# Mutating an antibody Fv against a Rotaria homeobox protein

A cysteine lies exposed among the leucines and isoleucines of a helical surface on the target, a homeobox domain-containing protein from Rotaria. A nearby loop containing proline and glycine and the N-terminal helix complete the site.

The target sequence is: MVHEDFIWQFFAERAAQFVQVEKNFTNEQIQYLRQYYTTNKCPGIDEIEEIANHLNINGIIYQINLLNWFCGALIAELAVEQRRYEAKITAA

The starting antibody Fv is: VH: QVQLVQSGAEVKKPGSSVKVSCKASGGSFLLTAIGWVRQAPGQGLEWMGVIVPIYGNTDYPQRFQGRVTITADESTATAYMELRSLRSDDTAVYYCARGNNFFIFFSPLHYWGQGTLVTVSS VL: DIQMTQSPSSLSASVGDRVTITCRASDMVFSALNWYQHKPGEAPKLLIYSASKLHTGVPSRFSGSGSGTDFTLTINNLQPEDFATYYCQQNLFSTASFGGGTKVEIK

This is the structural model for those sequences.
Amino acid sequence: MVHEDFIWQFFAERAAQFVQVEKNFTNEQIQYLRQYYTTNKCPGIDEIEEIANHLNINGIIYQINLLNWFCGALIAELAVEQRRYEAKITAA
Amino acid sequence: QVQLVQSGAEVKKPGSSVKVSCKASGGSFLLTAIGWVRQAPGQGLEWMGVIVPIYGNTDYPQRFQGRVTITADESTATAYMELRSLRSDDTAVYYCARGNNFFIFFSPLHYWGQGTLVTVSS
Amino acid sequence: DIQMTQSPSSLSASVGDRVTITCRASDMVFSALNWYQHKPGEAPKLLIYSASKLHTGVPSRFSGSGSGTDFTLTINNLQPEDFATYYCQQNLFSTASFGGGTKVEIK
Repeated sequence: MVHEDFIWQFFAERAAQFVQVEKNFTNEQIQYLRQYYTTNKCPGIDEIEEIANHLNINGIIYQINLLNWFCGALIAELAVEQRRYEAKITAA
Repeated sequence: QVQLVQSGAEVKKPGSSVKVSCKASGGSFLLTAIGWVRQAPGQGLEWMGVIVPIYGNTDYPQRFQGRVTITADESTATAYMELRSLRSDDTAVYYCARGNNFFIFFSPLHYWGQGTLVTVSS
Repeated sequence: DIQMTQSPSSLSASVGDRVTITCRASDMVFSALNWYQHKPGEAPKLLIYSASKLHTGVPSRFSGSGSGTDFTLTINNLQPEDFATYYCQQNLFSTASFGGGTKVEIK
């Protein structure tokens, strides 16, 4: 119960940040990022450079935006997983 | 190739402070998270906290809150861990470690420094 | 804070054996569970991340399984170089925590 409130506050704060991060990308770029996420959810810096090159974007601001995008996508997935876990426990 | 090189061993007296450095090379310093882990003799690994250099934010376990400060110097690509009010049970090997990005959760520690022995004795 | 309970605290095994080490979290950590190998005089080394993913360069005789709260590290065909202490670590939140460790000794 106390743990549950902390987790949902954490997810809510990060969800708001994620909406702002996605505004830095076009719909076409988001499609590419979502496809990439299915194969690698936690890209390292070298992989972020590869993604940036593919999207033809440069500079540290875009690298930060990309890292934040993958962080946000992971948090969104964890929020869904947490909701499923709580549904299981409640039904038992 | 990523390397983390730590400062040398130290002998300290109870009540004093120690500041261990961790110089990163061969990779991005700003876009990663730098964590600190220690191991006292005969004990397991103990998490001490983390910094994300690009944002400067830190987080510490409650047991270290108030005694530890982790900082980063962008210009030298160096992280520091300062532990204050030293006690004999702070005798340990202190490691810095980092992952591949600036995620402070869900991301493992891919690279480790060589360790710094801090001995606290009277 | 999430407590990680590792068992056994130590074990003895022969070269060629299969060994199993378990790790239990006091609360849900999903797949945010890593395994490290630590030998005296060396820095810890990442073996497994995200519960079951093998880190680059780690031999395939190492495997990890589990999700949620119960996790297992398995070493098949134990080799002399596998004599070490193994630690699990949860990293779901920024205040990560380690298990107490399992020392694997060769008979």

Residues are numbered sequentially along each chain, not by an antibody scheme. All structures, and all verdicts on whether binding rises, falls or holds, are computed rather than measured. Each trial mutates the current lead, the best design so far, and is compared with it.

## Trial 1: heavy-chain F103P

Heavy-chain F103, in CDR-H3, rests against target C42, L67, F70, C71 and L74. Replacing it with proline is predicted to weaken binding greatly. The variant cannot be placed reliably on the target. Proline removes a broad aromatic surface and constrains the backbone, and either effect could be responsible.

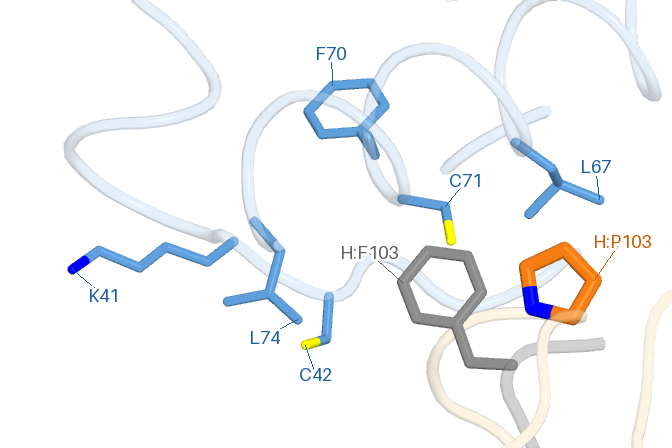
Heavy-chain F103P is overlaid on the earlier pose, with the old side chain gray, the new one orange and target residues, including C42, L67, F70 and C71, blue. These views use one predicted model apiece and draw its polar contacts as dashes; the text counts only contacts that most of the models share.

## Trial 2: heavy-chain F102V

Valine replaces the neighbouring heavy-chain F102, whose ring contacts target I64, L67 and N68. The mutation is predicted to impair binding and is dropped. No dependable pose emerges, but a short side chain branched close to the backbone may reach this helix poorly.

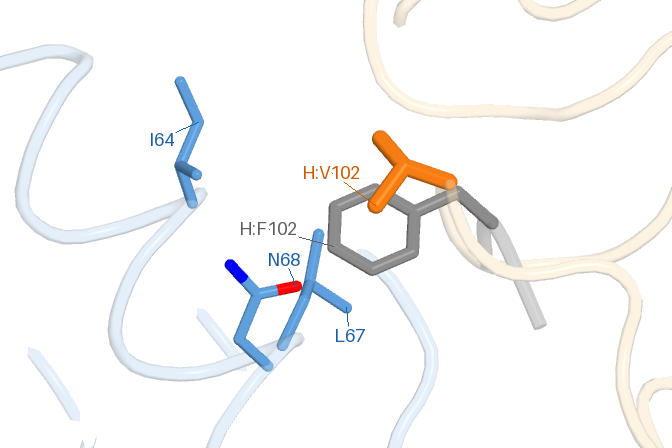
Heavy-chain F102V is shown with target I64, L67 and N68.

## Trial 3: heavy-chain N100E

Heavy-chain N100 in CDR-H3 shares a backbone-to-backbone hydrogen bond with target I45. Glutamate here is predicted to be severely damaging. Its contacts are uncertain, though a longer, charged side chain may be hard to accommodate where the two backbones meet.

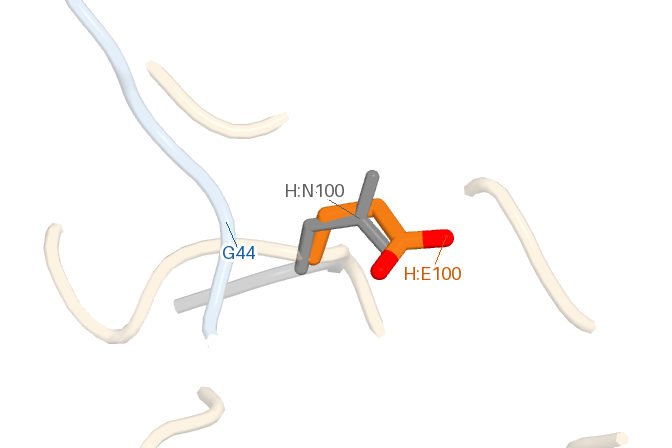
Heavy-chain N100E is overlaid on the earlier pose beside target G44.

## Trial 4: heavy-chain N101S and F102Y

Heavy-chain N101, hydrogen-bonded to the backbone of target P43, becomes serine, while heavy-chain F102, against target I64, L67 and N68, becomes tyrosine. The pair is predicted to be harmful, so the starting design remains the current lead. The modelled arrangement is unreliable. Serine may fall short of the target loop, or the tyrosine hydroxyl may fit badly, and this trial cannot separate the two.

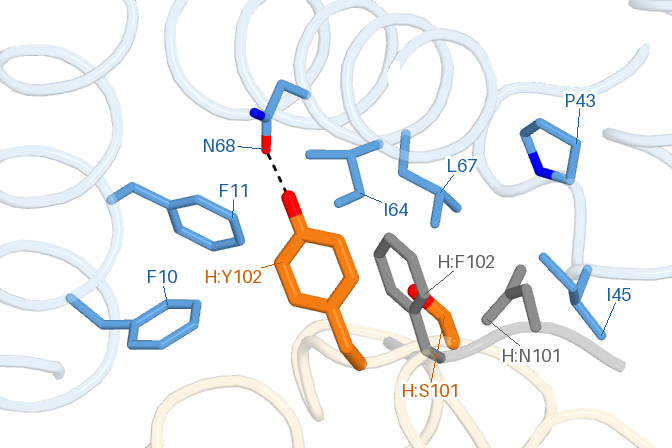
Heavy-chain N101S and F102Y appear with target residues including P43, I64, L67 and N68.

## Trial 5: heavy-chain F106Y

Heavy-chain F106 in CDR-H3 lies against target L74 and L78. Tyrosine in its place is predicted to improve binding and is carried forward.

The new ring keeps target L74 and trades L78 for C42. Light-chain F30 gains target Y85, while light-chain D27 loses target H3 and light-chain F93 loses target F6. Tyrosine plausibly suits the border between helix and loop, preserving aromatic packing while offering a polar tip.

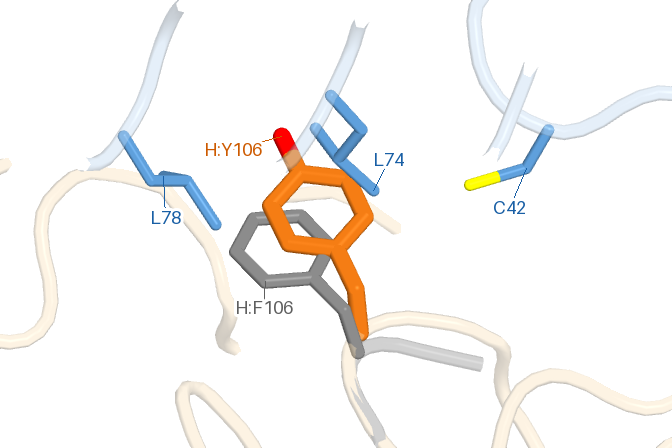
Heavy-chain F106Y is shown with target C42, L74 and L78.

## Trial 6: heavy-chain F105Y and Y106N

Tyrosine replaces heavy-chain F105, which nestles among target F10, C71, L74, I75 and L78, and asparagine replaces heavy-chain Y106, which touches target C42 and L74. Together they are predicted to impair binding severely. No trustworthy pose results. Burying a hydroxyl in a hydrophobic patch and removing the adjacent ring could both be costly.

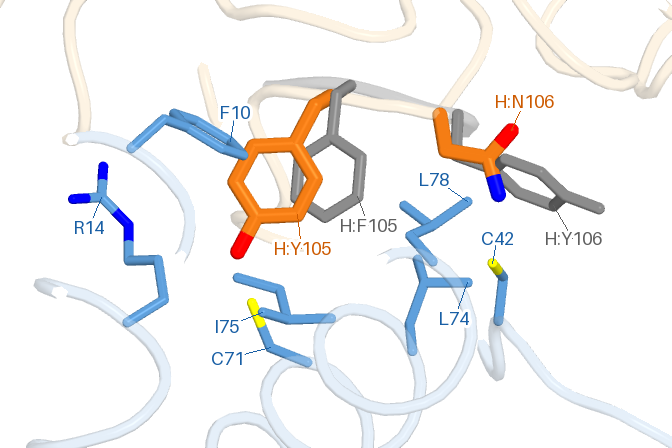
Heavy-chain F105Y and Y106N appear with target residues including F10, C42, C71, L74 and L78.

## Trial 7: heavy-chain N100H

Histidine takes the place of heavy-chain N100, the backbone partner of target I45. This is predicted to be very harmful, although the backbone hydrogen bond survives.

Heavy-chain F105 loses target L78 and light-chain F30 loses target Y85, while other binder residues gain contacts with target L67, H3 and F6. The ring may shift how the Fv sits, but these mixed changes do not clearly explain so large a penalty.

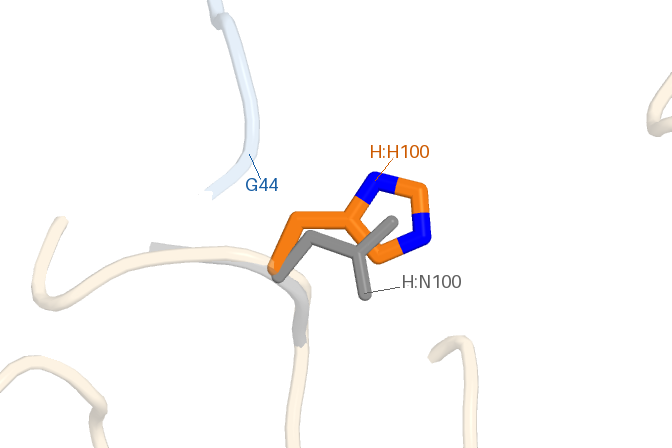
Heavy-chain N100H is shown beside target G44.

## Trial 8: heavy-chain L31F

In CDR-H1, heavy-chain L31 fits against target I45, Q63, I64 and L67. Phenylalanine is predicted to weaken binding and is not kept. Its ring exchanges target Q63 for I60 and retains the rest. Both side chains are hydrophobic, so shape is the likelier problem: a flat ring may fit less snugly than branched leucine.

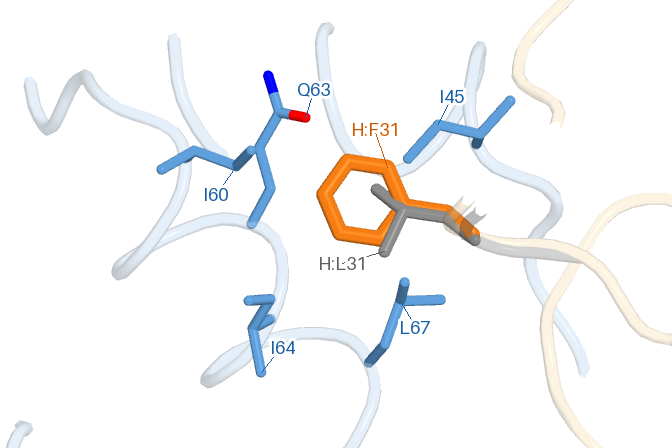
Heavy-chain L31F is shown among target I45, I60, Q63, I64 and L67.

## Trial 9: heavy-chain I104V and light-chain M28H

Heavy-chain I104, a CDR-H3 residue without persistent target contact, becomes valine, and light-chain M28, which meets target Y85 from CDR-L1, becomes histidine. The combination is predicted to be damaging.

Valine also stays clear of the target. Histidine still meets target Y85, but light-chain F30 no longer does. Poorer packing there or a change within CDR-H3 could account for the result.

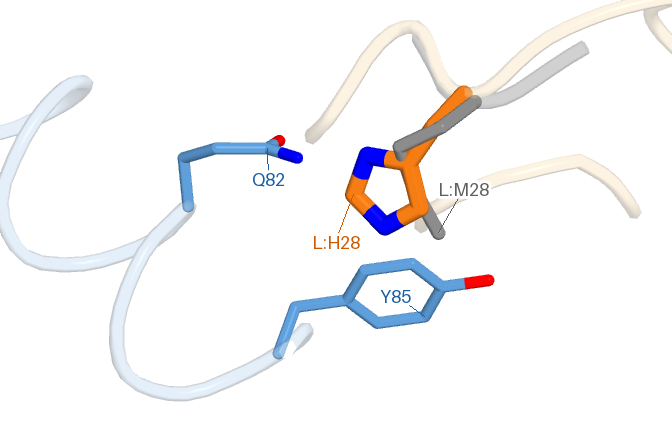
Light-chain M28H appears with target Q82 and Y85, with the old binder overlaid on the new pose.

## Trial 10: heavy-chain V52T

Heavy-chain V52 in CDR-H2 has no lasting contact with the target. Threonine, similar in shape but bearing a hydroxyl, is predicted to be advantageous and joins the current lead. It makes no lasting contact either, so the contacts do not explain the gain. An indirect effect on loop conformation is possible.

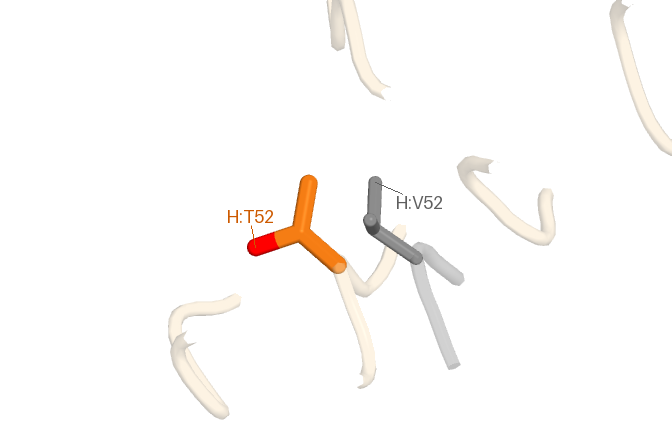
Heavy-chain V52T is shown with no target residue near enough to draw.

## Trial 11: heavy-chain N100W and light-chain F93V

Tryptophan replaces heavy-chain N100 at the backbone link to target I45. Valine replaces light-chain F93 in CDR-L3, which now contacts target I7, F10 and F11. The pair is predicted to weaken binding sharply.

Tryptophan keeps the link and leans on target G44, whereas valine reaches only target F6. Among other shifts, heavy-chain F103 loses target F70 and L74. Crowding at the loop and thinner coverage of the N-terminal helix are both plausible causes.

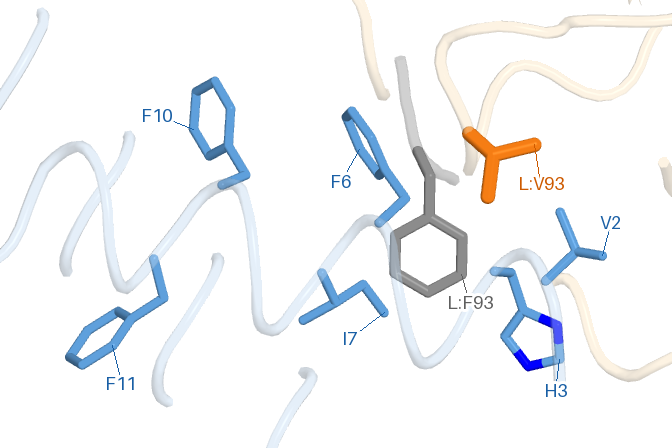
Light-chain F93V appears with target residues including F6, I7, F10 and F11.

## Trial 12: heavy-chain F102Q and light-chain D27T

Heavy-chain F102, now against target L67 and N68, becomes glutamine. Light-chain D27 in CDR-L1, hydrogen-bonded to target H3 and Y85 in the current lead, becomes threonine. These mutations are predicted to be highly damaging, and the variant has no well-defined pose. Glutamine may be too polar beside target L67, and threonine may not reproduce the carboxylate's hydrogen bonds.

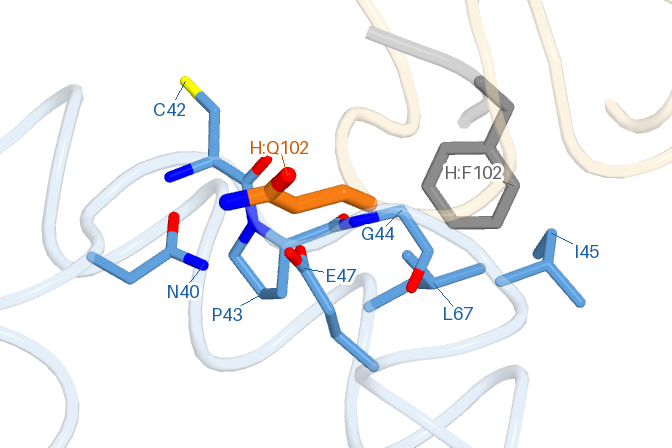
Heavy-chain F102Q is overlaid on the earlier pose near target residues including C42, P43, G44, I45 and L67.

## Trial 13: light-chain M28H

Light-chain M28, still touching target Y85, changes to histidine on its own. The mutation is predicted to impair binding, leaving the current lead unchanged. Histidine maintains the contact, but light-chain F93 loses target F10. In this setting, the rigid, more polar ring may seat the light chain less well than flexible methionine.

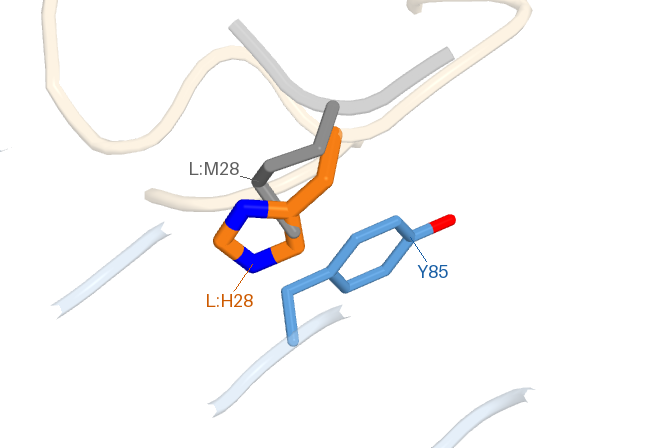
Light-chain M28H is shown beside target Y85.

## Trial 14: heavy-chain F102L and light-chain M28H

Leucine replaces heavy-chain F102 against target L67 and N68, and histidine replaces light-chain M28 against target Y85. This combination is predicted to strengthen binding, and both mutations are carried forward.

Leucine contacts only target L67, while histidine leaves target Y85 and forms a backbone hydrogen bond with target H3. Heavy-chain L31 trades target L67 for I60, heavy-chain N100 settles against target I45, and light-chain F30 gains target L78. Heavy-chain F103 loses target C42 and F70.

Light-chain M28H alone is predicted to be harmful on the same lead, so heavy-chain F102L makes the difference, at least with histidine present. Leucine may let the Fv reseat by being smaller than phenylalanine, yet longer than valine and less polar than glutamine. Its effect alone is untested.

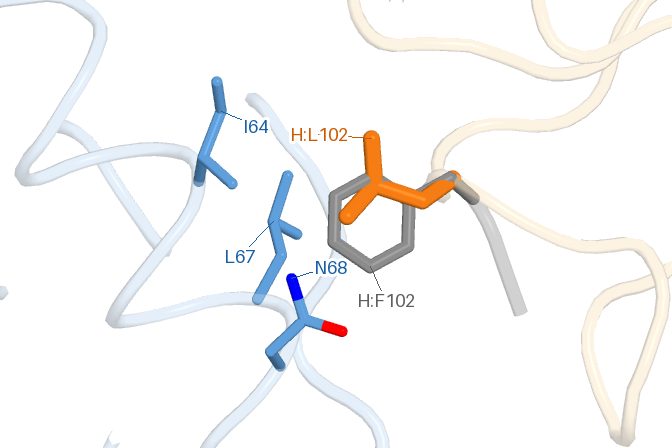
Heavy-chain F102L is shown with target I64, L67 and N68.

## Trial 15: heavy-chain T58A

Heavy-chain T58 in CDR-H2 makes no sustained target contact. Alanine is predicted to be tolerated, with binding about the same, and the current lead keeps threonine. Alanine does not engage the target either, which suggests that this side chain contributes little to the interface.

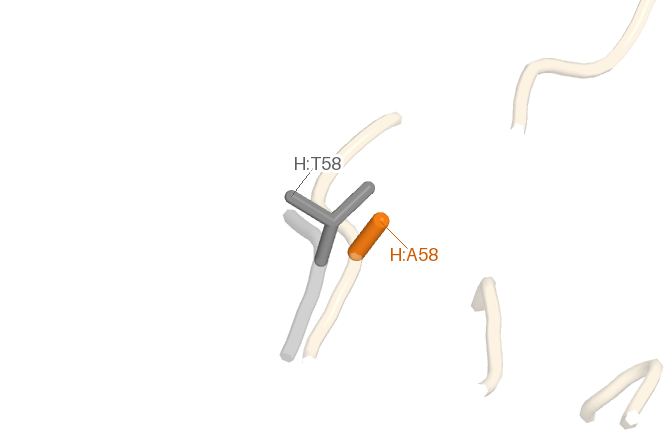
Heavy-chain T58A is shown with no target residue within drawing range.

## Trial 16: heavy-chain L31Y

Heavy-chain L31 now lies among target I45, I60, Q63 and I64. Tyrosine is predicted to impair binding greatly. Like phenylalanine, it touches the isoleucines but loses target Q63. Heavy-chain Y106 also loses target C42, and light-chain H28 loses its hydrogen bond to target H3. Both aromatic substitutions point to a space better shaped for leucine.

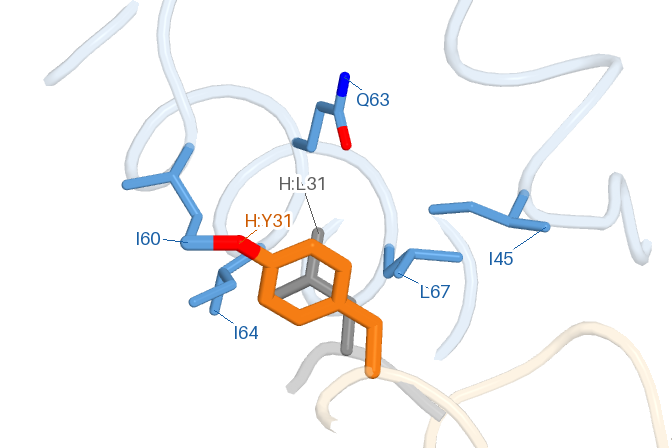
Heavy-chain L31Y is shown among target I45, I60, Q63, I64 and L67.

## Trial 17: heavy-chain L102Y

Tyrosine replaces heavy-chain L102, which rests on target L67. The change is predicted to be strongly harmful.

Tyrosine keeps that contact and hydrogen-bonds to target N68, but heavy-chain Y55 loses its own bond to that residue. Heavy-chain N101 loses its bond to target P43, and the packing of heavy-chain N100 moves from target I45 to G44. The bulkier side chain seems to gain its hydrogen bond at the expense of established ones.

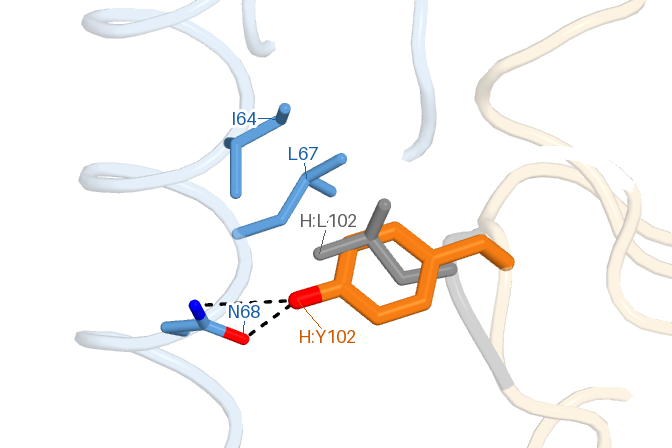
Heavy-chain L102Y is shown with target I64, L67 and N68.

## Trial 18: heavy-chain N100S

Heavy-chain N100 both lies against target I45 and hydrogen-bonds to its backbone. Shortening it to serine is predicted to weaken binding drastically. The backbone bond persists, but the packing shifts to target G44. Since smaller and larger replacements both fare badly, asparagine's particular size and polarity probably matter.

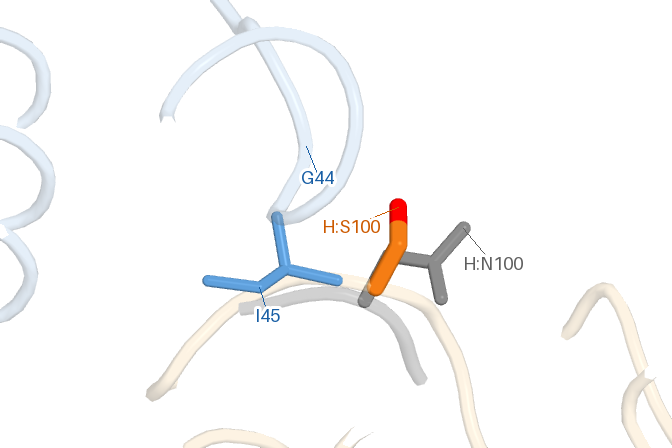
Heavy-chain N100S is shown beside target G44 and I45.

## The final design

The best design overall comes from trial 14 and carries heavy-chain V52T, F102L and F106Y with light-chain M28H. Together these are predicted to improve binding greatly over the start, and the interface is modelled with confidence.

Its sequence is: VH: QVQLVQSGAEVKKPGSSVKVSCKASGGSFLLTAIGWVRQAPGQGLEWMGVITPIYGNTDYPQRFQGRVTITADESTATAYMELRSLRSDDTAVYYCARGNNLFIFYSPLHYWGQGTLVTVSS VL: DIQMTQSPSSLSASVGDRVTITCRASDHVFSALNWYQHKPGEAPKLLIYSASKLHTGVPSRFSGSGSGTDFTLTINNLQPEDFATYYCQQNLFSTASFGGGTKVEIK

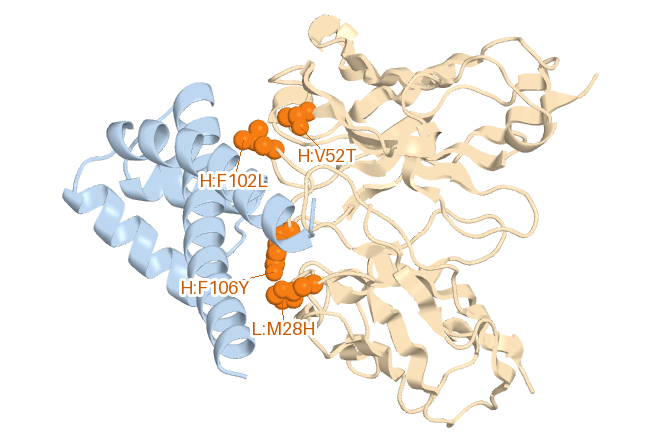
The final complex shows the target in pale blue and the binder in pale orange, with side chains that differ from the start as orange spheres.

## What this target wants from a binder

The predictions favor a hydrophobic CDR-H3 across the helix around target C71. Heavy-chain F105 covers target F10, C71, L74, I75 and L78, and tyrosine is preferred to phenylalanine at heavy-chain 106, beside target C42. Heavy-chain F103 is retained, though it ends up against target R14. Leucine is favored at heavy-chain 31 and, when paired with light-chain H28, at heavy-chain 102.

Around this core, the modelled interface uses heavy-chain N100 and N101 to bond to the backbone of target I45 and P43, and heavy-chain Y55 to bond to target N68. Light-chain F30 and F93 extend aromatic coverage over the helices near the target's two ends. Threonine is favored at heavy-chain 52 without direct contact.

The predictions argue against replacing heavy-chain N100, even when its backbone bond survives. They also disfavor aromatic rings at heavy-chain 31, valine or tyrosine at heavy-chain 102, and proline at heavy-chain 103. The case against heavy-chain N101S, F102Q, I104V, F105Y and Y106N and light-chain D27T and F93V is less certain, because each is tested only in a pair.